Researcher: The target is holo-[acyl-carrier-protein] synthase from Serratia: MNLGVDIIDIDRVATAITRSGDKLLHRLLTDDERRELGDITHNCERVAGFWAAKEAAVKALGTGFRLGIAFHDIEVRHDELGRPFYFFSGEFARLMKARGLAQSTLSISHCRTHAIAAAAFS

The starting design is a 65-residue minibinder: GGENFSPEELEFLRRILEKFGYASPDDSPDGISESILRLIAALLSKAFRDNPEMARLFARALREQ

Where do they meet?

Modeller: The binder's three helices lie against target strands spanning L3 to I7, T105 to H110 and H114 to A120. All structures and effects on binding here are computed, so treat them as plausible estimates rather than measurements.

Researcher: Binder L43 touches target S109, H110, C111, H114 and I116, while binder F58 rests on target L3, V5 and A118. What about L to S at position 43 and F to Q at 58?

Modeller: The calculation disfavors it. No reliable pose emerges, plausibly because two large nonpolar side chains become polar.

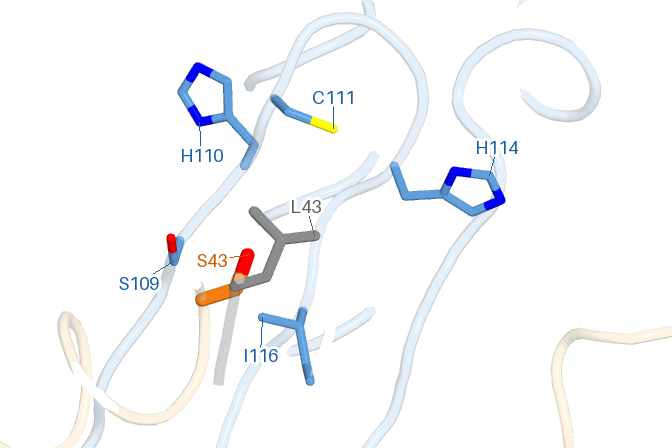
L to S at position 43, overlaid on the earlier pose near target S109, H114 and I116, with the old side chain gray, the new orange and target residues blue. Here and below, any dashes link polar atoms that lie close in one sampled model; a bond that most other predictions lack is treated as absent in the text.

Researcher: And L to Y at position 43, with R to I at 60, where arginine grazes target M1?

Modeller: Also disfavored, with no dependable placement. Tyrosine may fit leucine's site poorly.

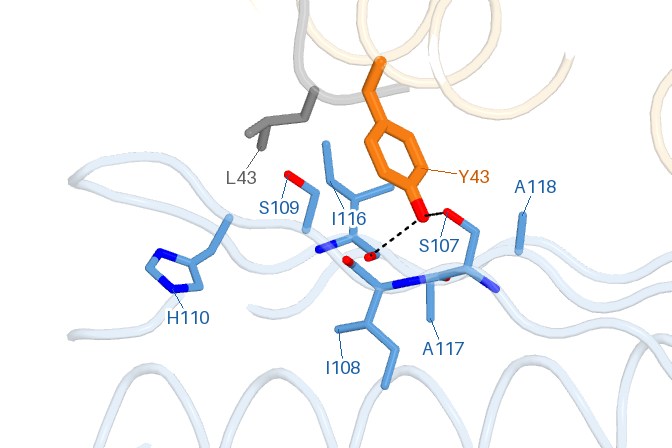
L to Y at position 43, near target S109, H110 and I116.

Researcher: Take L to F at position 39, M to L at 54 and F to L at 58. Binder L39 contacts target C111 and H114; binder M54 covers target T105, L106 and A118 to A120.

Modeller: That is predicted to be deleterious. The pose is uncertain, but added bulk at 39 or the lost ring at 58 could be responsible.

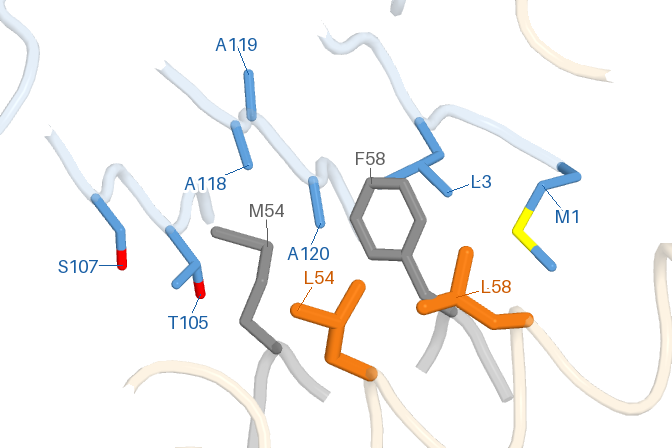
M to L at position 54 and F to L at 58, near target L3, T105 and A118.

Researcher: What about M to L at position 54 with L to V at 39 and I to L at 36, where isoleucine has no consistent contact?

Modeller: It is strongly favored and becomes the working design. Binder L36 and V39 both meet target H114, and binder L54 covers target S107 and A118 to A120. Binder N51 trades its hydrogen bond with target S107 for one with the L106 backbone. The aliphatic side chains may fit better, though no substitution is isolated.

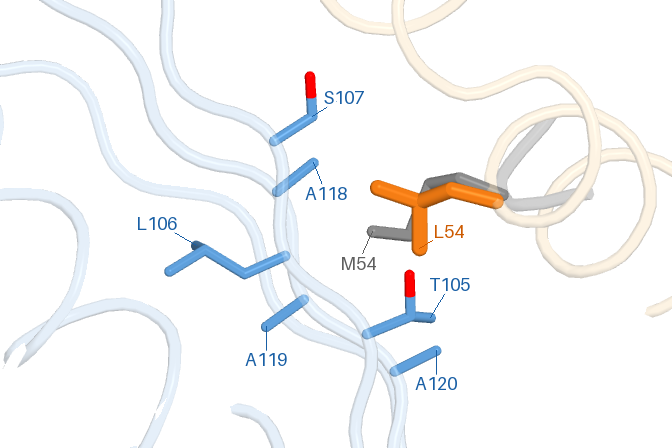
M to L at position 54, near target S107 and A118 to A120.

Researcher: Binder F48 grazes target A118, which binder F58 also touches. What of F to I at position 48 and F to M at 58?

Modeller: Strongly disfavored, without a trustworthy pose. Both replacements are nonpolar, suggesting that aromatic size or shape matters.

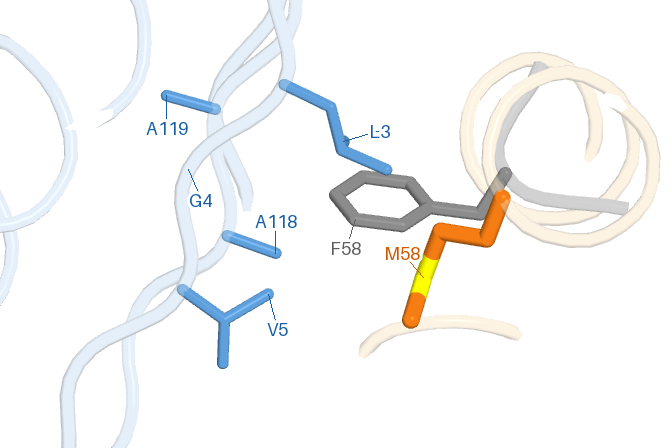
F to M at position 58, near target L3, V5 and A118.

Researcher: Consider Y to F at position 22, L to A at 36 and D to H at 50. Binder L36 contacts target H114; the others skim target K59 and S107, respectively.

Modeller: The predicted effect is deleterious. Positions 22 and 50 stay marginal, and binder K46 gains a hydrogen bond to the target H110 backbone. Alanine loses target H114, which may be the cost.

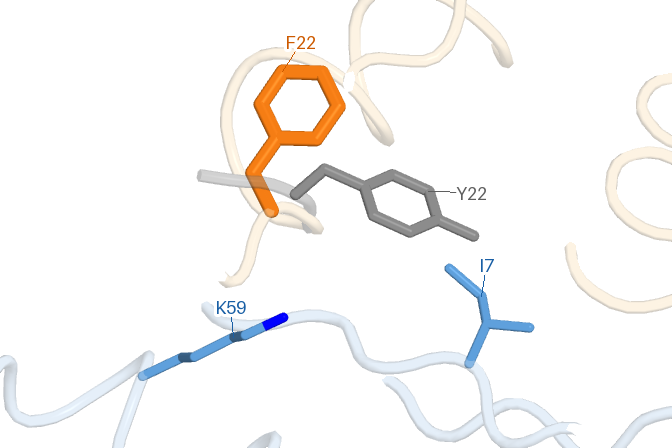
Y to F at position 22, with target I7 and K59.

Researcher: Next, L to N at position 36, V to R at 39 and A to N at 47? The first two touch target H114, and binder A47's backbone hydrogen-bonds to target S107.

Modeller: The calculation strongly disfavors this. Binder N47 hydrogen-bonds to target S109 and binder R39 reaches target C111, but packing against target H114 nearly vanishes. The new bonds may not repay the cost of burying polar groups.

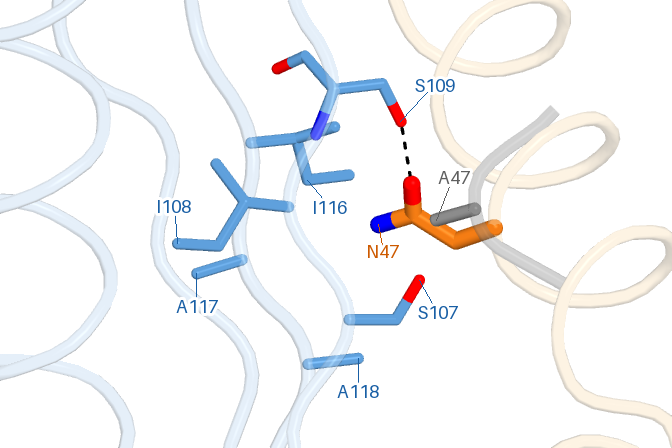
A to N at position 47, near target S107 and S109.

Researcher: Binder F20 lies on target L3 and G4, with a backbone hydrogen bond to V5; binder L44 touches target I116. What about F to I at position 20 and L to M at 44?

Modeller: It is disfavored. Both new side chains reach target V5, but that backbone bond disappears, as does binder L36's contact with target H114. Extra packing probably fails to compensate.

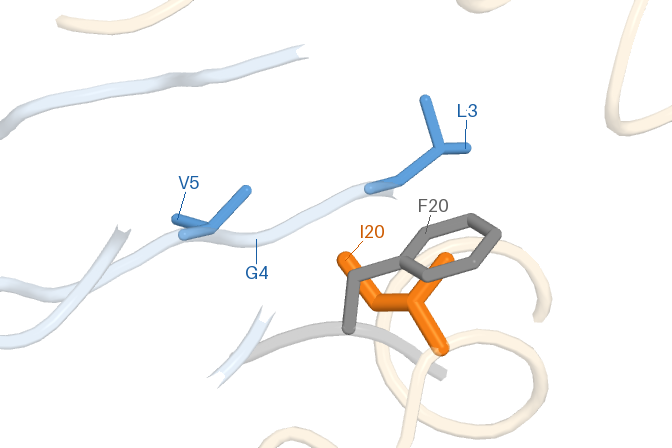
F to I at position 20, near target L3, G4 and V5.

Researcher: And L to F at position 17, L to E at 36 and A to M at 47? Binder L17 has no steady partner; the others meet target H114 and S107.

Modeller: Predicted to be neutral, so the working design stays. Binder F17 reaches target V5 and I7, and binder M47 spans target S107 to S109 and I116 to A118. Losses may offset this, including position 36's contact and binder L43's backbone bond to target S109.

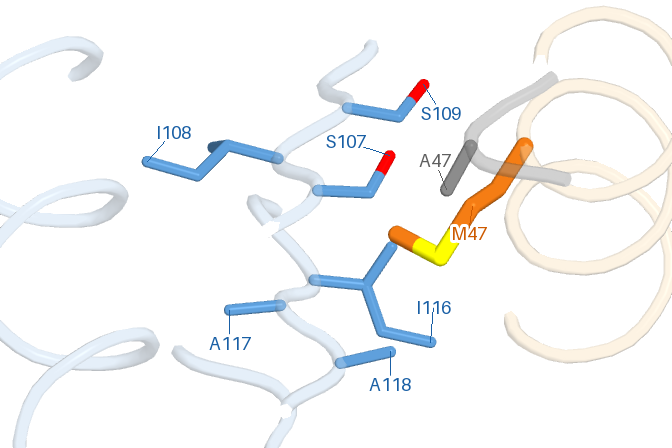
A to M at position 47, near target S107 to S109 and I116 to A118.

Researcher: Take N to V at position 51, F to R at 58 and A to I at 61. Binder N51 hydrogen-bonds to target T105 and L106; binder A61 brushes target M1 and L3, beside the phenylalanine's patch.

Modeller: This is predicted to be strongly deleterious, and the binder cannot be placed reliably. A charge facing that nonpolar patch is one likely problem.

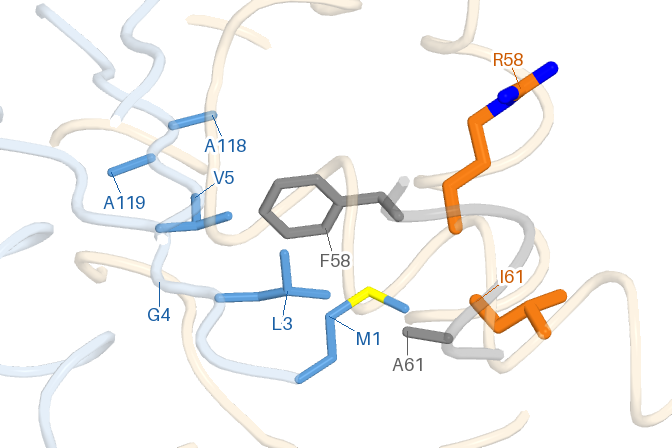
F to R at position 58 and A to I at 61, overlaid on the earlier pose near target M1, L3 and V5.

Researcher: What about Y to F at position 22, near target K59, with I to A at 40, where isoleucine rests against target I7?

Modeller: The calculation favors it, and both substitutions carry forward. Binder F22 has no steady contact and A40 only skims target I7 and I116, but binder L43 gains target A115 and binder L54 gains target T105. A smaller residue may let the helix settle better.

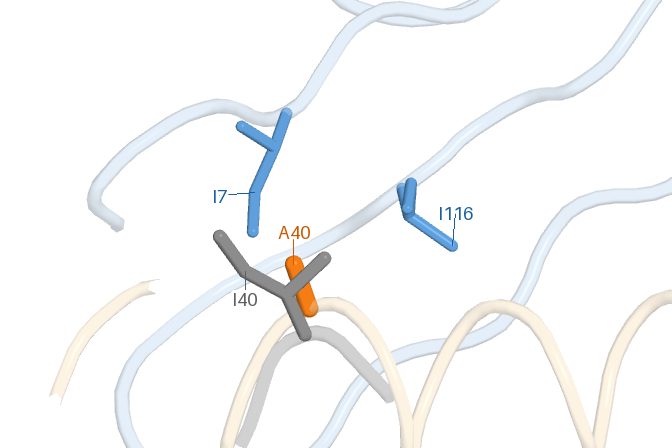
I to A at position 40, near target I7 and I116.

Researcher: Then L to Y at position 13 and N to Q at 51? Binder L13 lacks a steady contact, and N51 hydrogen-bonds to the target L106 backbone.

Modeller: Predicted to be beneficial, this becomes the working design. Binder Q51 lies against target T105 and S107, while binder Y13 remains off the interface. The contacts do not clearly explain the gain.

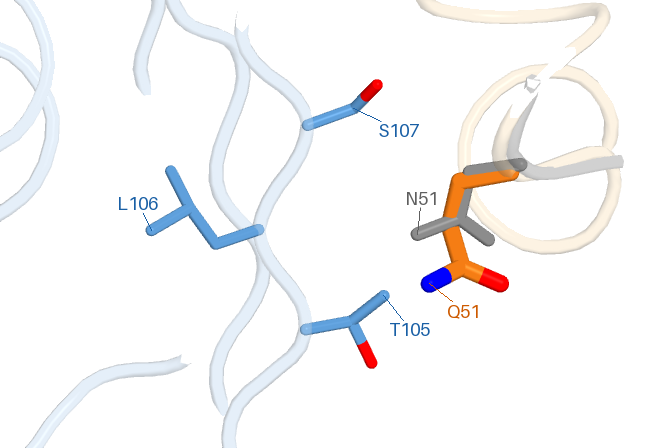
N to Q at position 51, near target T105, L106 and S107.

Researcher: Binder A40 skims target I7 and I116, and binder A47 bonds to target S107. What of A to Q at position 40 and A to N at 47?

Modeller: Strongly disfavored. The pose shifts: binder Q40 meets target I116, position 47 disengages, and positions 36 and 39 lose target H114. This helix face may accommodate larger polar groups poorly.

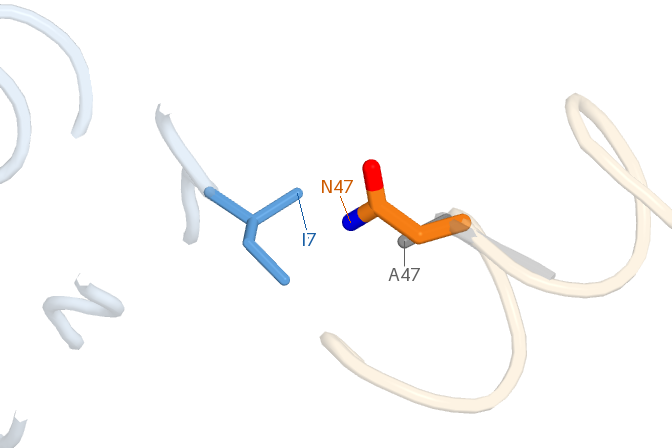
A to N at position 47, with the old binder overlaid on the new pose and target I7 shown.

Researcher: Consider A to L at position 47, E to D at 53 and L to V at 54. Binder E53 grazes target T105; binder L54 covers target T105, S107 and A118 to A120.

Modeller: That variant is disfavored. Binder L47 touches target S107 and A118, but binder D53 disengages and V54 hardly reaches the surface. Valine is probably too short.

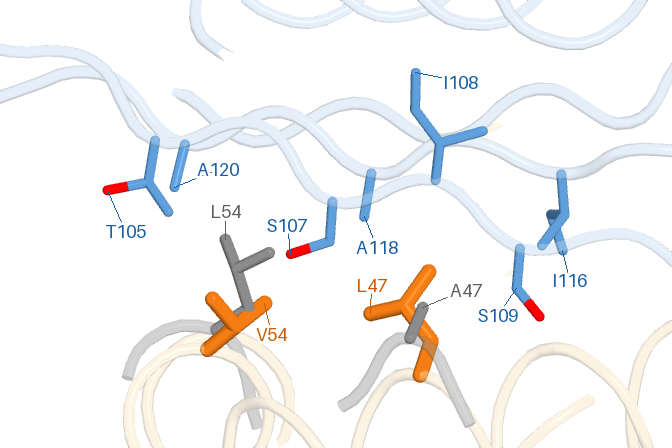
L to V at position 54 and A to L at 47, near target T105, S107 and A118.

Researcher: And L to F at position 43, L to S at 54 and R to M at 60? Both leucines contact the strands broadly; the arginine rests on target M1.

Modeller: The prediction is strongly deleterious. Binder M60 keeps its contact, but F43 moves from target C111 and H114 toward S107 and I108. Binder S54 offers only a hydrogen bond to target T105. Losing both leucines' packing likely hurts.

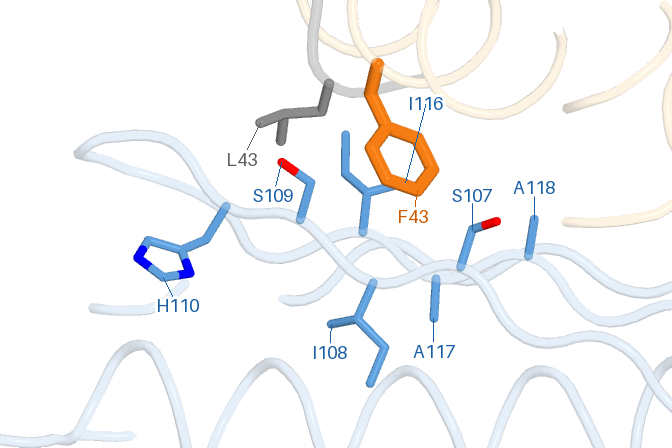
L to F at position 43, near target S107, I108, S109 and I116.

Researcher: What about Q to N at position 51, now against target T105 and S107, with R to E at 60, against target M1?

Modeller: It comes out neutral and is not kept. Binder N51 hydrogen-bonds to target T105, and positions 60 and 61 lose target M1, suggesting that contact is dispensable.

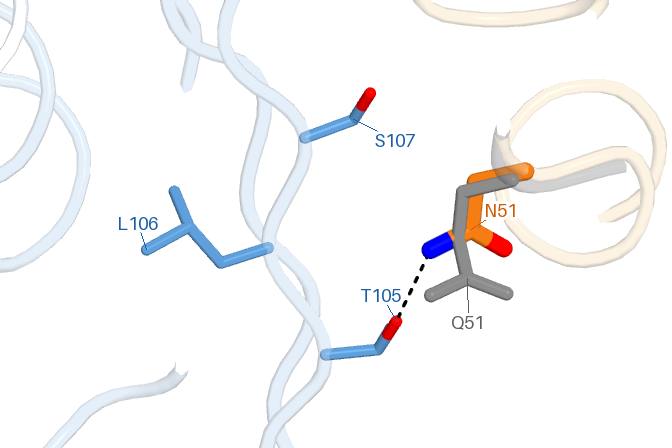
Q to N at position 51, near target T105, L106 and S107.

Researcher: Take F to I at position 20, L to H at 43 and E to Y at 53. The old residues meet target L3 to V5, the patch around target S109 and H114, and, faintly, target T105.

Modeller: The calculation strongly disfavors it. Binder H43 and Y53 hydrogen-bond to target S109 and S122, respectively, but backbone bonds to target V5, K59 and S107 disappear. Those losses and reduced packing at 43 probably outweigh the gains.

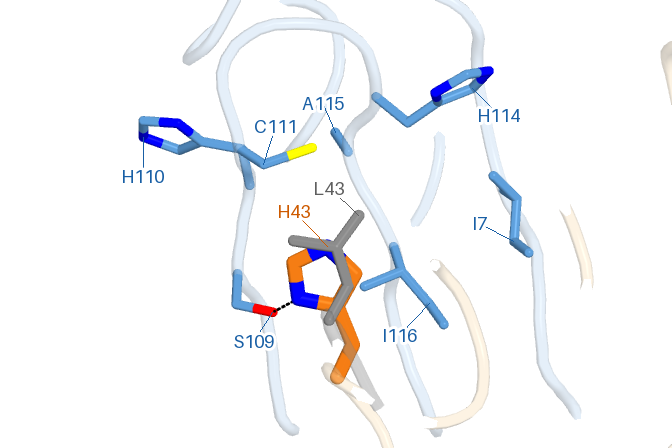
L to H at position 43, near target S109, H110, C111 and I116.

Researcher: Which design is best overall?

Modeller: The working design with Y13, F22, L36, V39, A40, Q51 and L54, which is strongly favored over the start and has a confidently predicted interface: GGENFSPEELEFYRRILEKFGFASPDDSPDGISESLLRVAAALLSKAFRDQPELARLFARALREQ

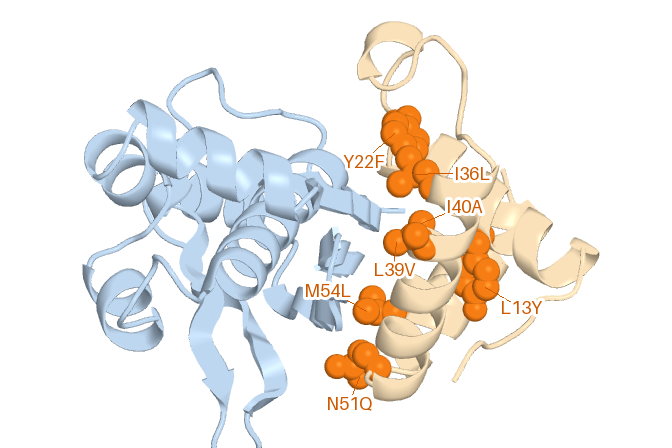
The final complex, with the target pale blue, the binder pale orange and side chains differing from the start as orange spheres.

Researcher: What does this target want from a binder?

Modeller: The predictions favor nonpolar side chains fitted to its strands: phenylalanines at binder positions 20 and 58 around target L3 to V5, leucine at 43 near target S109 and I116, and leucine at 54 over target A118 to A120. They also favor aliphatic residues at 36 and 39 against target H114, alanine at 40 and 47, and intact backbone hydrogen bonds to target V5, S107 and S109. Either amide appears acceptable at 51, and methionine may be tolerated at 47.

They disfavor variants that replace binder F20, L43 or F58, shorten L54, or put asparagine at 47. Because the substitutions come in groups, each single-position preference remains an inference.